Shaping a minibinder against a Bacteroidales DNA repair protein

A leucine sits just after a pair of prolines, where a loop turns into a helix, in a DNA repair protein from a Bacteroidales bacterium. Nonpolar and charged side chains surround it, and together they formed the site for a 64-residue helical minibinder.

Target sequence, possibly one domain of the protein: MTIKLTRKQRIKIRSCDDAFKVMKEILMREDKIDRDKEHFWVMGLAPSTRISYVELVSLGCVGATYAEPINVFRFALMKGCTKVILIHNHPSGNLTPSEKDIDLTDNLIQVGRIIHINVFDHLIISTKSYMNFKAKGLMAKLGESTKYVPPLELIERIRTEEKKIREEALRIEREKADKAIKGAKKEEKIEMAKKSIKEGLSVELIIKLTGLTKREIERLK

Starting binder: SFTLENLIDGLLATVESFRQGQMTREQALRRARKLLERLKASTDNERVRANAERYYRQAKKMIQ

All structures and binding effects here were computed, and none was measured. Every replacement was made in the binder, whose first and third helices faced the target, and each trial was compared with the best design so far.

1. Leucine 12 to arginine was paired with glutamate 16 to asparagine, both in the first helix. Leu12 had rested on the target's Leu152, and Glu16 lay near the similarly charged target Glu156. The pair underperformed in silico, and no reliable bound arrangement emerged. Putting a charge against a leucine may have outweighed any relief from repulsion, though neither replacement was tested alone.

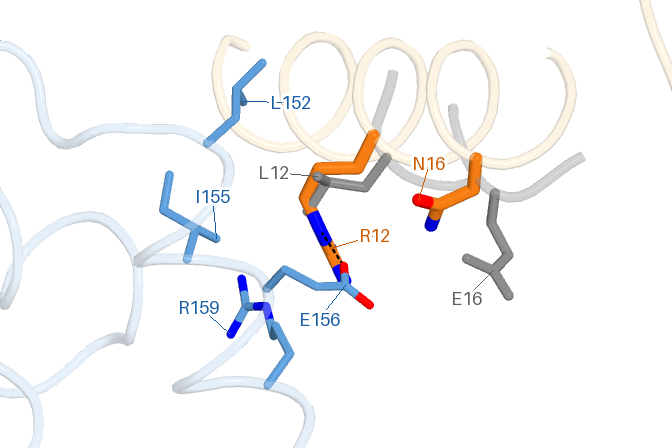
Leucine 12 to arginine and glutamate 16 to asparagine near target Leu152, Ile155, Glu156 and Arg159, with old side chains gray, new ones orange and target residues blue. The close-ups each come from a single predicted structure, whose polar contacts are dashed; a bond that most other predictions lack is treated as absent in the text.

2. Glutamate 5 to tryptophan changed a first-helix residue that had leaned on and hydrogen-bonded to the target's His116. This replacement was predicted to boost binding and was kept. The ring settled against target Arg113, Ile114 and Ile155, probably covering nonpolar surface that suited a carboxylate poorly. Binder Tyr55 also gained a hydrogen bond to the backbone of target Pro150, while binder Ile8 lost touch with Ile114 and Leu152.

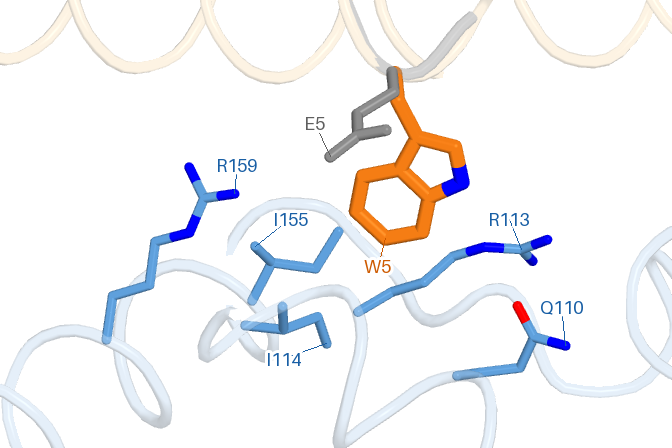
Glutamate 5 to tryptophan among target Gln110, Arg113, Ile114, Ile155 and Arg159, with the old binder laid onto the new pose.

3. Arginine 47 to histidine altered a third-helix residue that now had no lasting contact with the target. The prediction hardly moved, and arginine stayed. Histidine did not engage the target either, which probably explains the indifference.

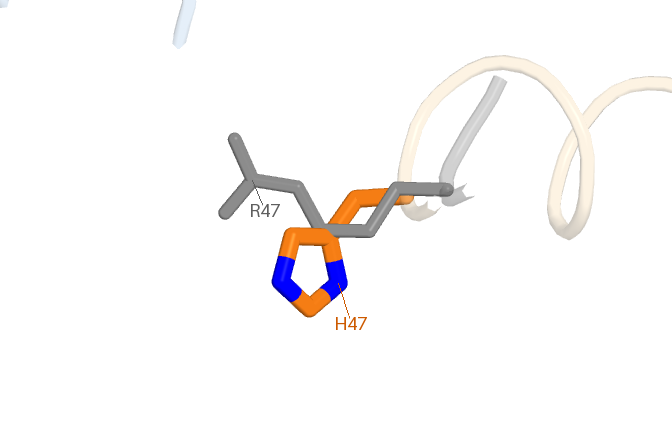
Arginine 47 to histidine, with no target residue near enough to draw.

4. Aspartate 9 to isoleucine came with asparagine 51 to tyrosine. Asp9, in the first helix, had formed a salt bridge with target Arg159, while Asn51, in the third, only grazed target Thr146. The design came out behind in the prediction. Ile9 lay against Arg159 with no charge to pair with it, and Tyr51 met Thr146. Either the branched isoleucine or the bulky ring could have been the poor fit.

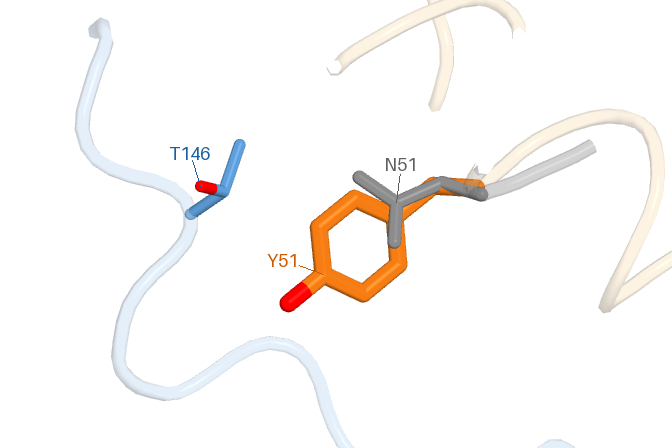
Asparagine 51 to tyrosine beside target Thr146.

5. Leucine 11 to asparagine was combined with asparagine 51 to leucine. The old residues had just brushed target Leu152 and Thr146, respectively. Together the replacements outperformed the best design so far in silico, and both were carried forward. Asn11 remained marginal, but Leu51 nestled against Thr146, binder Trp5 reached target Val149, and binder Ile8 regained Leu152. Leucine favors helices and could suit threonine's methyl group, although its share of the gain was not isolated.

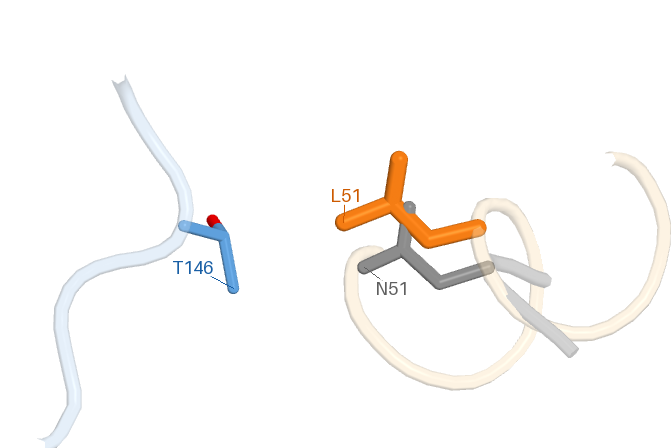
Asparagine 51 to leucine beside target Thr146.

6. Arginine 47 to valine and methionine 62 to valine changed opposite ends of the third helix. Arg47 had skimmed target Thr146, and Met62 had lain across target Leu152 and Glu153. The combination was predicted to diminish binding. Val47 gained a hold on Thr146, but Val62 no longer reached the target consistently, and binder Ile8 slipped off Leu152 and Ile155. Losing methionine's reach was a plausible cause, as was valine's weak taste for helices.

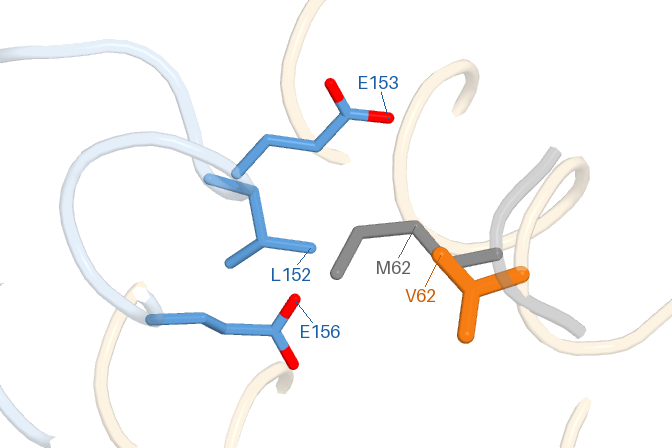
Methionine 62 to valine near target Leu152, Glu153 and Glu156.

7. Isoleucine 8 to valine accompanied glutamine 58 to tyrosine. Ile8, in the first helix, had touched target Leu152 and Ile155. Gln58, in the third, had pressed against target Pro151 and Leu152 and hydrogen-bonded to the latter's backbone. This design fell far behind in the prediction, with no trustworthy placement on the target. Tyrosine might have been unable to reproduce that bond, but the shortened side chain at position 8 could also have been responsible.

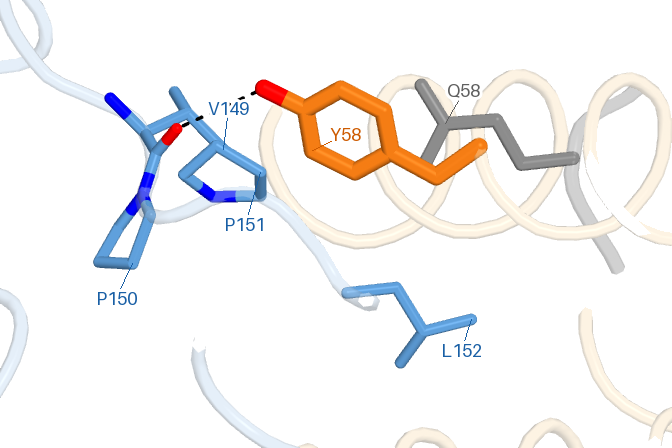
Glutamine 58 to tyrosine near target Val149, Pro150, Pro151 and Leu152.

8. Leucine 12 to phenylalanine was tried with arginine 47 to glutamine. Leu12 had sat against target Leu152 and Ile155, while Arg47 was at the fringe of Thr146. In silico, the pair underperformed badly. Gln47 stayed peripheral, and Phe12 kept both partners and added target Glu156, but binder Ile8 lost Leu152. The rigid ring may have disturbed its neighbor's fit, though the glutamine could not be ruled out.

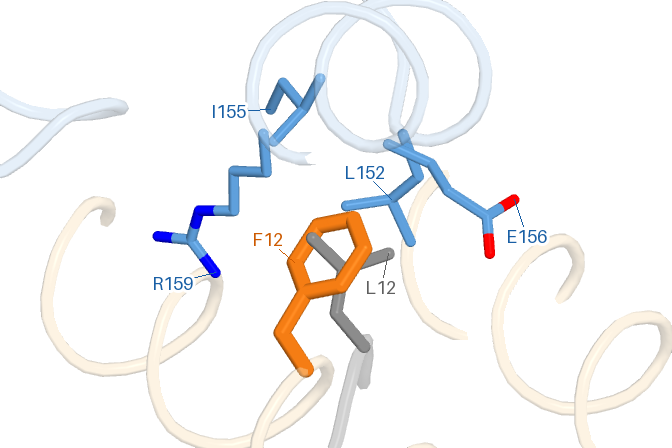
Leucine 12 to phenylalanine among target Leu152, Ile155, Glu156 and Arg159.

9. Aspartate 9 to serine changed only the salt-bridge partner of target Arg159. Predicted binding diminished sharply. Serine still hydrogen-bonded to the arginine, but binder Trp5 shifted from target Arg113 and Val149 toward His116 and Arg159, and binder Leu51 left Thr146. A small, neutral polar group apparently could not hold the same arrangement.

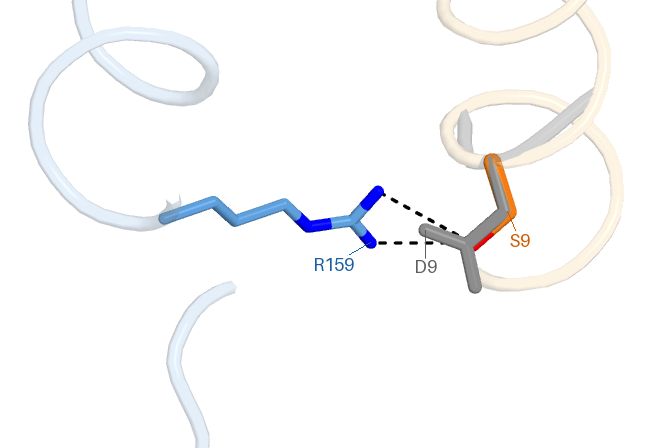
Aspartate 9 to serine beside target Arg159, with the old binder laid onto the new pose.

10. Leucine 4 to isoleucine went with leucine 12 to methionine, both in the first helix. Leu4 had lightly touched target Thr146 and Val149, and Leu12 had covered Leu152 and Ile155. The prediction put this design behind. Ile4 made no persistent contact, and Met12 traded Ile155 for Glu156. Leucine's compact shape may have suited position 12 best, although every alternative there came with a second replacement.

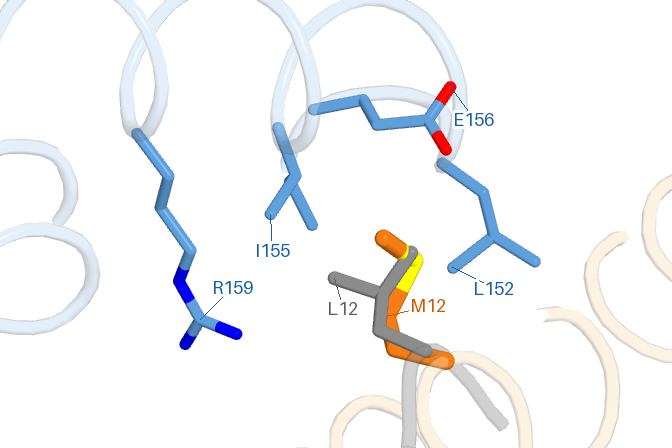
Leucine 12 to methionine among target Leu152, Ile155, Glu156 and Arg159.

11. Aspartate 9 to leucine put a nonpolar side chain in place of the charge paired with target Arg159. The design came out about level in the prediction and was not adopted. Leu9 scarcely met the arginine, and binder Ile8 lost Leu152 and Ile155, but binder Trp5 gained target Pro150 and a hydrogen bond to Gln110. Those gains may have offset the missing salt bridge.

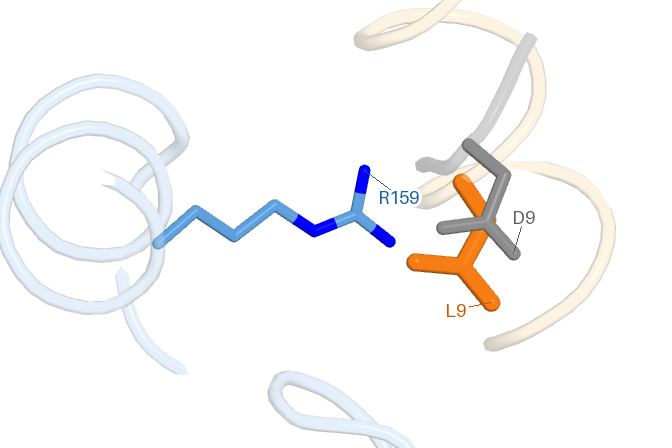
Aspartate 9 to leucine beside target Arg159.

12. Aspartate 9 to methionine offered target Arg159 a long, flexible neighbor in place of its ionic partner. Predicted binding was essentially unchanged, so aspartate remained. Met9 only brushed the arginine. Binder Trp5 again hydrogen-bonded to Gln110, while binder Leu12 moved from Leu152 toward Glu156 and Arg159. As with leucine, rearranged contacts seemed to compensate.

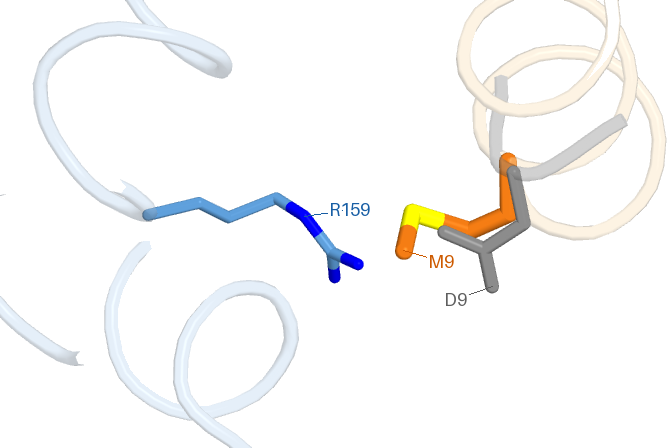
Aspartate 9 to methionine beside target Arg159.

13. Aspartate 9 to glutamine substituted a neutral amide for the carboxylate facing target Arg159. It underperformed by a wide margin in silico. Gln9 found no stable partner, and binder Ile8 lost Leu152. Like serine, it gave up the salt bridge without the new Trp5 bond to Gln110 seen with leucine and methionine, which may explain the split.

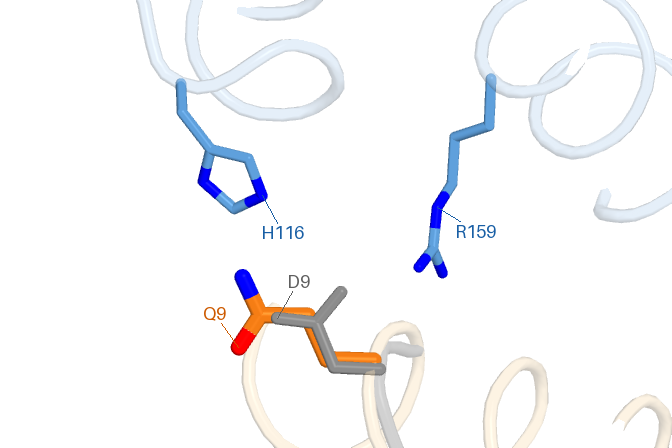
Aspartate 9 to glutamine near target His116 and Arg159.

14. Isoleucine 8 to valine, now alone, trimmed a methyl group from a side chain touching target Leu152 and Ile155. It was predicted to diminish binding greatly. Val8 kept both partners, yet binder Trp5 lost Arg113 and Val149, and binder Tyr55 lost Pro151. The extra carbon may have helped seat the surrounding residues. This also meant that the outcome of trial 7 could not be pinned on its tyrosine.

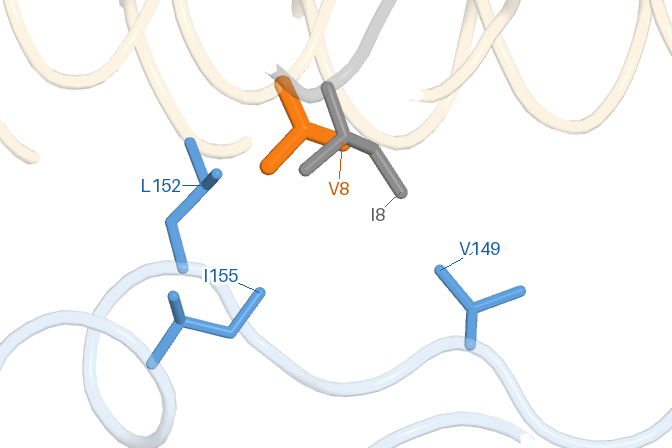
Isoleucine 8 to valine near target Val149, Leu152 and Ile155.

15. Tyrosine 55 to leucine was joined by isoleucine 63 to methionine, both in the third helix. Tyr55 had spanned target Val149, Pro151 and Leu152 and hydrogen-bonded to the Pro150 backbone, while Ile63 had no regular target contact. The pair came out ahead in the prediction and was kept. Leu55 touched only Leu152, Met63 stayed off the interface, and binder Trp5 regained Ile155. The contacts did not readily explain the gain, which might have reflected a closer fit or a steadier helix.

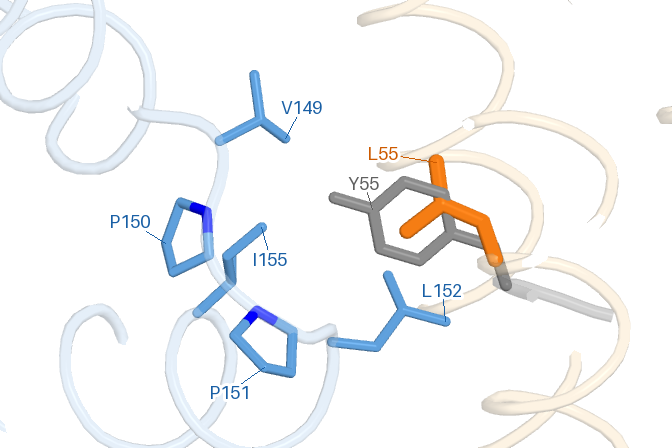
Tyrosine 55 to leucine near target Val149, Pro150, Pro151, Leu152 and Ile155.

That last design was the best overall. Carrying Trp5, Asn11, Leu51, Leu55 and Met63, it far outperformed the starting binder in silico, and its interface was predicted with confidence.

Final binder: SFTLWNLIDGNLATVESFRQGQMTREQALRRARKLLERLKASTDNERVRALAERLYRQAKKMMQ

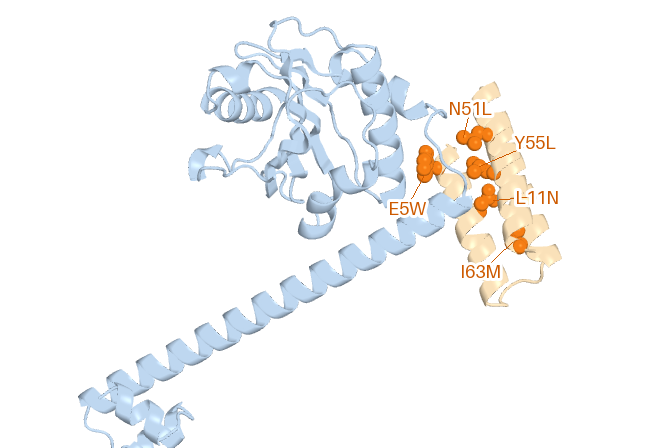
The final complex, with the target pale blue, the binder pale orange and side chains that differ from the start as orange spheres.

For this target, the predictions favor a largely nonpolar interface centered on its Leu152 and Ile155. On the binder's first helix, that means a large aromatic tryptophan at position 5, against target Arg113, Ile114, Val149 and Ile155, with isoleucine at 8 and leucine at 12. On the third helix, the favored design has Leu51 on target Thr146 and Val149, and Leu55 on Leu152, though each arrived with another replacement. It also retains Gln58, bonded to the Leu152 backbone, and the long Met62 across Leu152 and Glu153.

At the rim, binder Asp9 and Arg19 form salt bridges with target Arg159 and Glu156, while binder Glu16 remains near Glu156 despite their like charges. Position 9 also accepts leucine or methionine without a predicted gain. The predictions argue most clearly against serine or glutamine there and against valine at 8. Less certainly, because they were only tried in pairs, they disfavor arginine, phenylalanine or methionine at 12, tyrosine at 51 or 58, and valine at 62.